# Designing a minibinder for the copper chaperone PCu(A)C

The target is PCu(A)C, a copper chaperone from Oxalobacteraceae. The site spans methionine-rich strands and neighbouring loops, and the binder is a helical protein of 86 residues.

Target sequence: MSLRSVSLFFCALAISVSAHAHEYTVGALHIGHPHARATVPGQPSGGAFLSIENTGKDADKLISVSTPAAKSAEIHTMSMDGNVMKMREVGEIALAPAATVDMKPGNGYHIMLIGLTQPLKAGDKFPLTLTFQKAGKIEVSVSVTDMSGKSPEAMHQH

Starting binder: GHHHHHEELSPEELFQIVKEIISDNPFARALLEQLEKKLEKRPEAEREFMRMLRAIMERSKNRESLREAIWELMWAYKRILERLQQ

Modelled complex:
Amino acid sequence: MSLRSVSLFFCALAISVSAHAHEYTVGALHIGHPHARATVPGQPSGGAFLSIENTGKDADKLISVSTPAAKSAEIHTMSMDGNVMKMREVGEIALAPAATVDMKPGNGYHIMLIGLTQPLKAGDKFPLTLTFQKAGKIEVSVSVTDMSGKSPEAMHQH
Amino acid sequence: GHHHHHEELSPEELFQIVKEIISDNPFARALLEQLEKKLEKRPEAEREFMRMLRAIMERSKNRESLREAIWELMWAYKRILERLQQ
Repeated sequence: MSLRSVSLFFCALAISVSAHAHEYTVGALHIGHPHARATVPGQPSGGAFLSIENTGKDADKLISVSTPAAKSAEIHTMSMDGNVMKMREVGEIALAPAATVDMKPGNGYHIMLIGLTQPLKAGDKFPLTLTFQKAGKIEVSVSVTDMSGKSPEAMHQH
Repeated sequence: GHHHHHEELSPEELFQIVKEIISDNPFARALLEQLEKKLEKRPEAEREFMRMLRAIMERSKNRESLREAIWELMWAYKRILERLQQ
């Protein structure tokens, strides 16, 4: 009798612990390490970064982002064509089954926060809503890192 | 360091220092050259951009974080200047 109760409690506890460690889940999508760099005074825009892993069998898409921390948010990509830098807004990010998209400064995807309502200060957090075509909406907490690009939490992850 | 140079540099001198910091990144160089030309026509925006560049250079703790912060600032200004054209 008591052995069955302990097993159920252990399983429930293990599930709860993993859900809060800088990772978010909506359906089969795992969202990791949402972060943004601190801004200097008067900086009109900022960047936000995260990872998305599709662990499911169905494709999905990130189709929009939004936050009260800025007047608008856009998904951007940067690439080179010969010597010519191309930077453009993209409307969506395709998430094939088993794919991982990892946003980083520089070449690749990132989220542009246009018209910041207040400066982003290291140690602060702000909400970001991701809308997926199939999985729906999820709100994540973006951690603001110092100008080094590392979050305070990331420095503990050895 | 370079801290004293940042506070007294002309826009031209500051752009040259930034060009050297990002010299191995053709994306960043191309973006900076585009911004330099556009900002010459907008003195108020150029002053604000220069102020933010100086602040980034004073606060950054290493070369990699400096380059990343410069990229983010330049990208933000490219988007802002594109909106002003509309």

Every structure and binding outcome here comes from computation rather than experiment. Each mutant is compared with the working design, the best one so far.

## 1. Position 69

Problem: How does glycine in place of Ala69 affect recognition of the target?

Solution: Predicted recognition improves, so Gly69 enters the working design. Both residues, on helix 4, only graze target Arg37. Binder Ser65 now hydrogen-bonds to that arginine, and binder Arg59 to the backbone of target Ser148, so the benefit may be indirect.

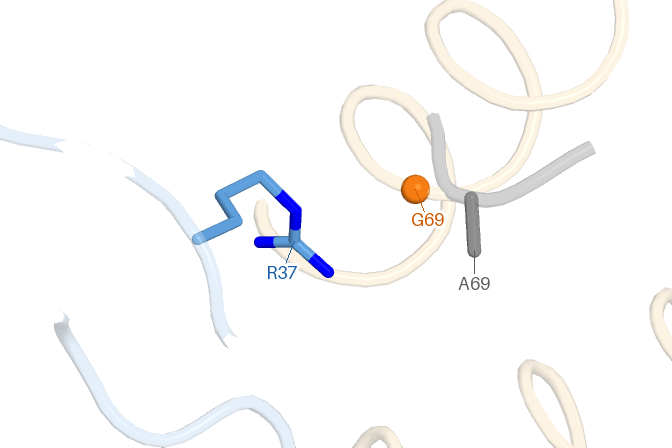
Glycine (orange) in place of Ala69 (gray), beside target Arg37 (blue). In every panel, a dashed line is a polar contact in that particular model; the discussion ignores those that don't recur across predictions.

## 2. Position 31

Problem: What does isoleucine in place of Leu31 do to affinity?

Solution: It sharply reduces predicted affinity, and leucine stays. Leu31, on helix 2, rests against target Met85, whereas the mutant yields no reliable bound structure. Isoleucine branches nearer the backbone, which may spoil the fit.

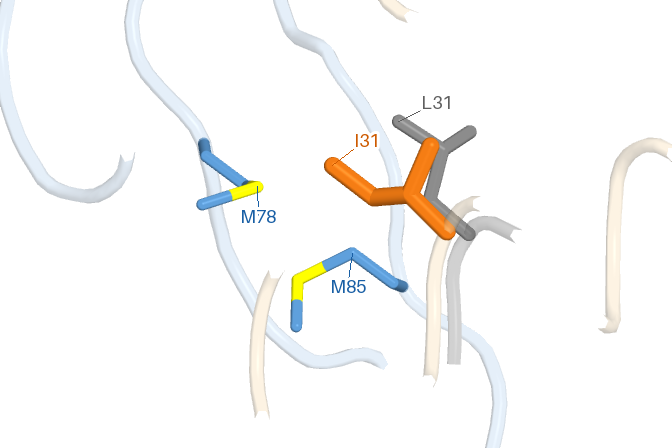
Isoleucine in place of Leu31, with target Met78 and Met85.

## 3. Position 72

Problem: What happens to binding if we go with aspartate in place of Glu72?

Solution: Predicted binding gets much weaker, so we keep glutamate. On helix 4, it lies against target Arg37 and Phe49. The mutant cannot be placed with confidence; perhaps aspartate offers too little nonpolar surface for that packing.

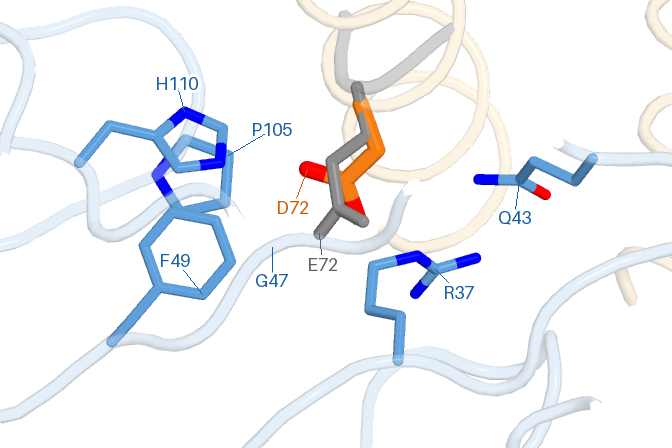
Aspartate in place of Glu72, near target Arg37, Phe49 and His110.

## 4. Position 72 again

Problem: We need a binder at least as good as the working design. Does glutamine in place of Glu72 clear that bar?

Solution: No, it is predicted to fall far short and is dropped. Glutamine keeps the length but removes the charge beside target Arg37. With no dependable bound structure, contacts cannot tell us whether that is the cause.

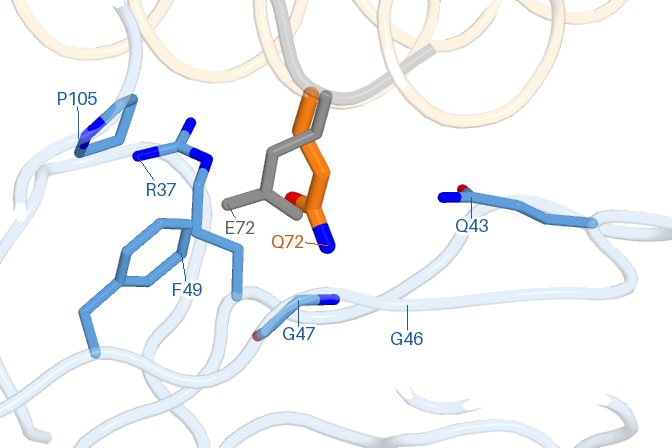
Glutamine in place of Glu72, near target Arg37, Phe49 and Pro105.

## 5. Position 27

Problem: What effect does histidine in place of Phe27 have on recognition?

Solution: Predicted recognition suffers, and phenylalanine remains. From helix 2, it covers target Met78, Ser79, Met80 and Met85, while histidine reaches only Met78 and Met80. A smaller, more polar ring probably suits this greasy patch less well.

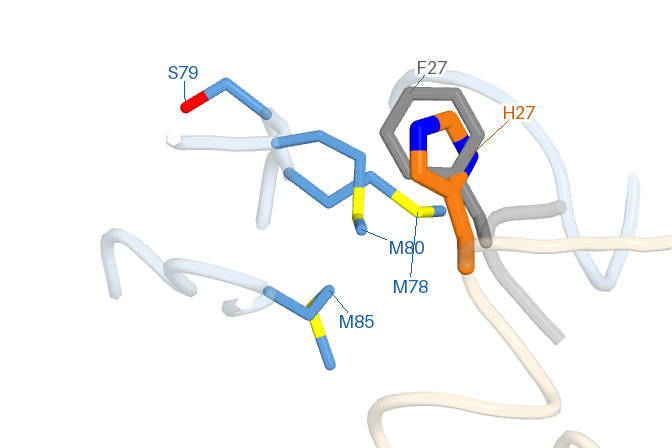
Histidine in place of Phe27, with target Met78, Ser79, Met80 and Met85.

## 6. Position 79

Problem: What does tyrosine in place of Arg79 do to affinity?

Solution: It raises predicted affinity, and Tyr79 is carried forward. This helix 4 position gives up a salt bridge to target Glu74, but keeps target His76, Met112 and Ile114 and adds Met87. Aromatic packing seems worth more here than the charge pair.

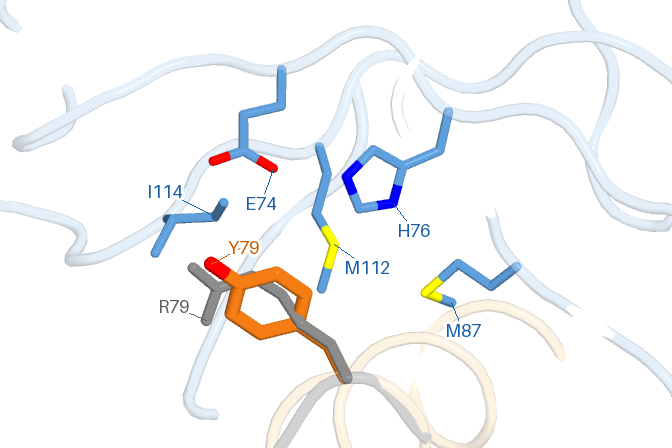
Tyrosine in place of Arg79, with target Glu74, His76, Met87, Met112 and Ile114.

## 7. Positions 25, 59 and 75

Problem: What happens with lysine in place of Asn25, isoleucine in place of Arg59 and methionine in place of Trp75?

Solution: Modelled binding weakens, and none is kept. Loop position 25 loses its faint touch on target Gly106. On helix 3, isoleucine cannot make arginine's hydrogen bond to the backbone of target Thr39. On helix 4, methionine loses tryptophan's contact with target Met85. Any of these could contribute.

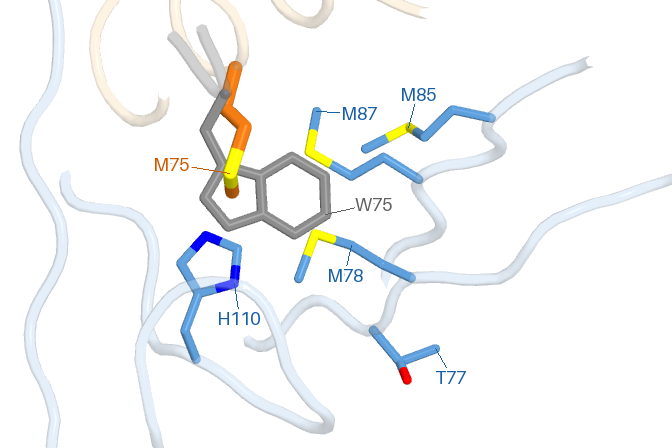
Methionine in place of Trp75, with target Met78, Met85, Met87 and His110.

## 8. Position 69 again

Problem: Does the mutant with aspartate in place of Gly69 measure up to the working design?

Solution: Yes, it is predicted to surpass it, and we adopt Asp69. Where glycine barely meets target Arg37, aspartate forms a salt bridge, a likely source of the gain. Binder Glu72 also picks up hydrogen bonds to target His110 and the Gly47 backbone.

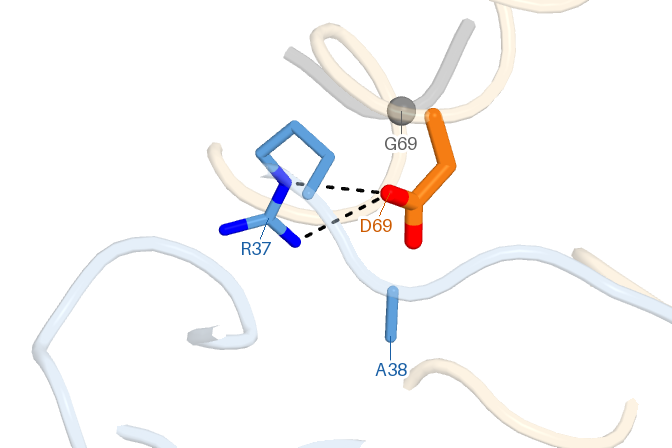
Aspartate in place of Gly69, with target Arg37 and Ala38.

## 9. Position 16

Problem: How does glutamate in place of Gln16 affect recognition?

Solution: Predicted recognition looks essentially the same, so glutamine stays. Neither residue makes lasting contact with the target from helix 1, which probably explains why the added charge matters little.

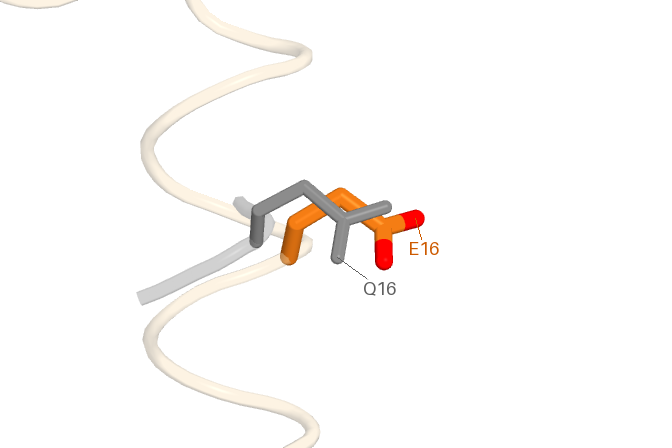
Glutamate in place of Gln16, with no target residue near enough to draw.

## 10. Position 79 again

Problem: What does alanine in place of Tyr79 do to affinity?

Solution: It greatly reduces predicted affinity, and tyrosine is retained. Alanine touches target Met112 but loses His76, Met87 and Ile114. Binder Arg83 gains a salt bridge to target Glu74, apparently too little to replace the ring's packing.

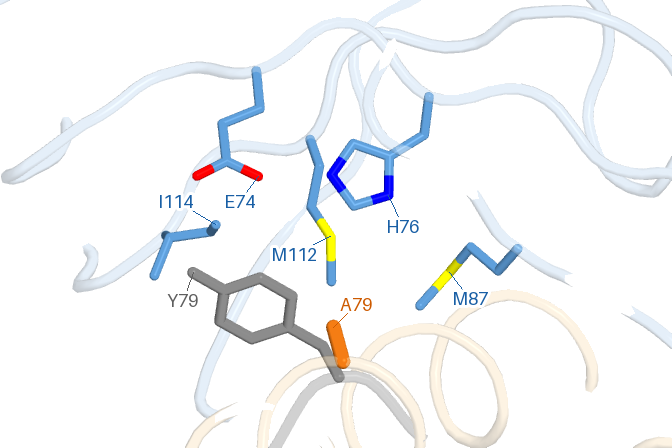
Alanine in place of Tyr79, with target His76, Met87, Met112 and Ile114.

## 11. Position 73

Problem: What happens to binding if we choose proline in place of Leu73?

Solution: Predicted binding becomes far weaker, so leucine remains. Proline actually sits more snugly against target Gln43, but it lacks a backbone amide hydrogen and may distort helix 4. Farther away, binder Phe27 loses target Met78 and Ser79.

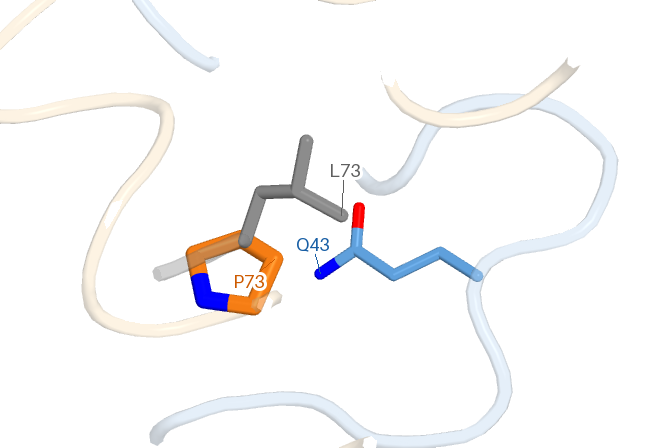
Proline in place of Leu73, beside target Gln43.

## 12. Positions 27, 52 and 56

Problem: Does a mutant with alanine in place of Phe27, serine in place of Met52 and phenylalanine in place of Ile56 at least match the working design?

Solution: No, the prediction falls far short, and all are discarded. The binder shifts, and its Ala27 leaves the methionine patch. On helix 3, Ser52 trades packing for hydrogen bonds to the backbone of target Pro41, Gly42 and Gln43, while Phe56 settles against target Val40 and Met147. The histidine mutant makes losing Phe27 a suspect, but the substitutions cannot be separated.

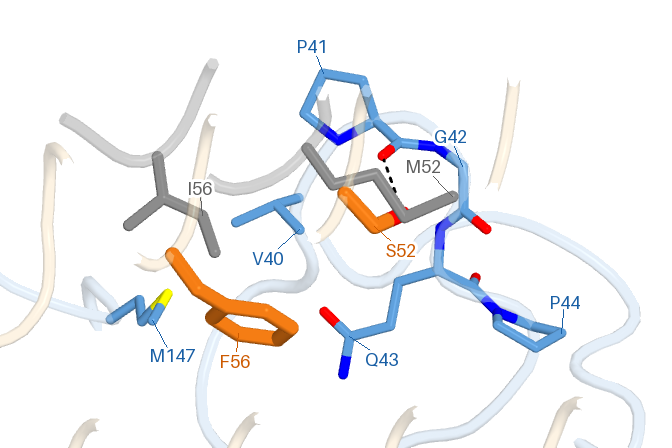
Serine in place of Met52 and phenylalanine in place of Ile56, near target Val40, Pro41, Gly42, Gln43 and Met147.

## 13. Positions 51, 59 and 78

Problem: How do leucine in place of Arg51, histidine in place of Arg59 and phenylalanine in place of Lys78 affect recognition?

Solution: Predicted recognition suffers badly, and none goes forward. Both helix 3 arginines make only glancing contact at this stage, and their replacements add little. On helix 4, phenylalanine keeps lysine's packing with target Met85 and Met87 but loses its hydrogen bond to the Met85 backbone. These modest changes do not readily explain so large a drop.

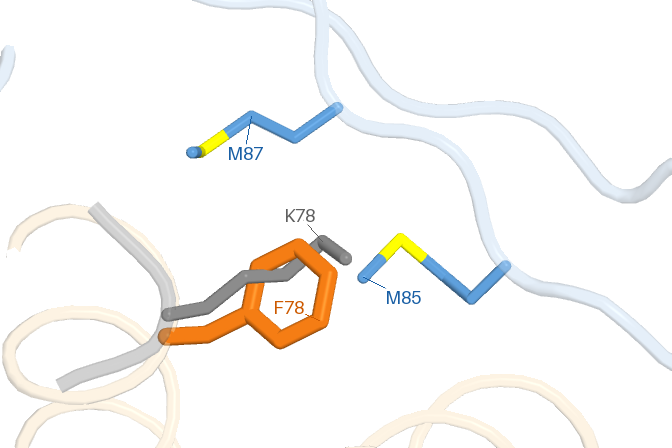
Phenylalanine in place of Lys78, with target Met85 and Met87.

## 14. Positions 72, 75 and 80

Problem: What do isoleucine in place of Glu72, tyrosine in place of Trp75 and arginine in place of Ile80 do to affinity?

Solution: Together they raise predicted affinity, and all join the working design on helix 4. Binder Ile72 gives up hydrogen bonds but packs against target Arg37, Phe49 and Pro105, so charge is not essential here in this combination. Binder Tyr75 hydrogen-bonds to target His76 and exchanges Met78 for Met112. Binder Arg80 keeps the contact with target Pro44. No single substitution can claim the credit.

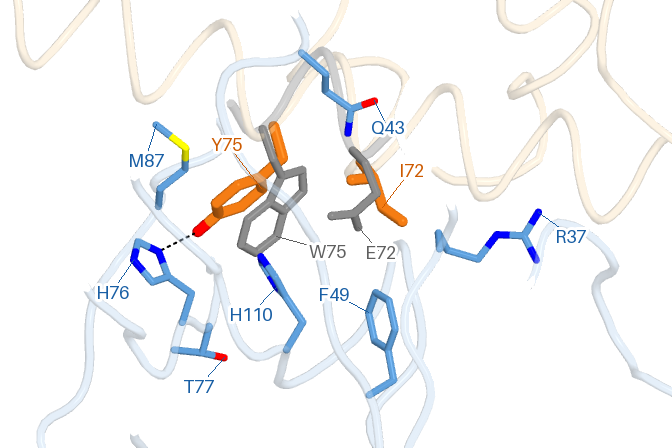
Tyrosine in place of Trp75 and isoleucine in place of Glu72, near target Arg37, Phe49, His76, Met87 and His110.

## 15. Position 76

Problem: What happens to binding with glycine in place of Ala76?

Solution: Modelled binding gets weaker, and alanine stays. Its methyl group, on helix 4, nestles against target Pro44 and Ser45, which glycine only brushes. The binder shifts, and its Phe27 loses target Met78 and Ser79, suggesting that the methyl helps seat the helix.

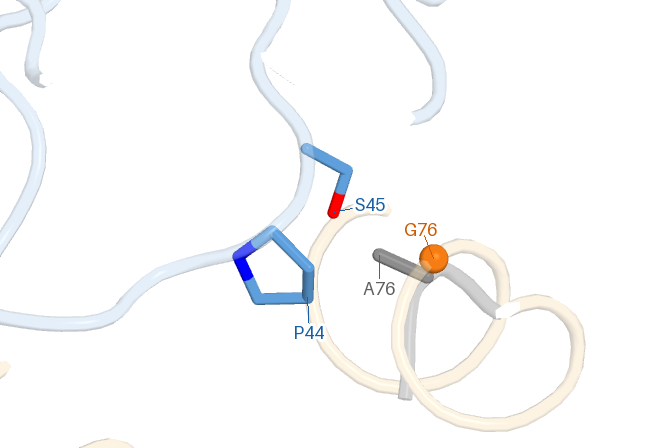
Glycine in place of Ala76, with the old binder overlaid on the new pose, near target Pro44 and Ser45.

## What the target wants

The best design is mutant 14, carrying Asp69, Ile72, Tyr75, Tyr79 and Arg80. It is predicted to bind far better than the starting binder, with a confidently modelled interface.

Final binder: GHHHHHEELSPEELFQIVKEIISDNPFARALLEQLEKKLEKRPEAEREFMRMLRAIMERSKNRESLREDIWILMYAYKYRLERLQQ

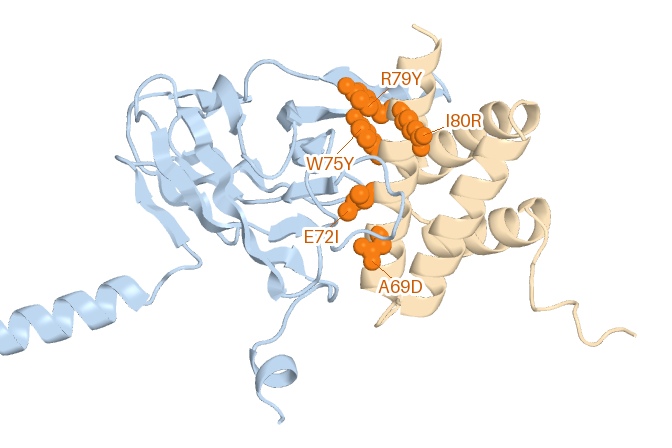
The final complex, with the target pale blue, the binder pale orange and the substituted side chains as orange spheres.

The predictions favor an interface carried by helix 4. They prefer an acid at binder position 69, facing target Arg37, and tyrosine at 79, against target His76, Met87, Met112 and Ile114. Binder Ile72, Tyr75 and Arg80 are supported only as a set, while Ala76 suits the target's Pro44 and Ser45. On helix 2, hydrophobic Phe27 and Leu31 are favored for the target's methionine patch.

The predictions argue against shrinking binder positions 27, 76 or 79, and against isoleucine at 31, aspartate or glutamine at 72, and proline at 73.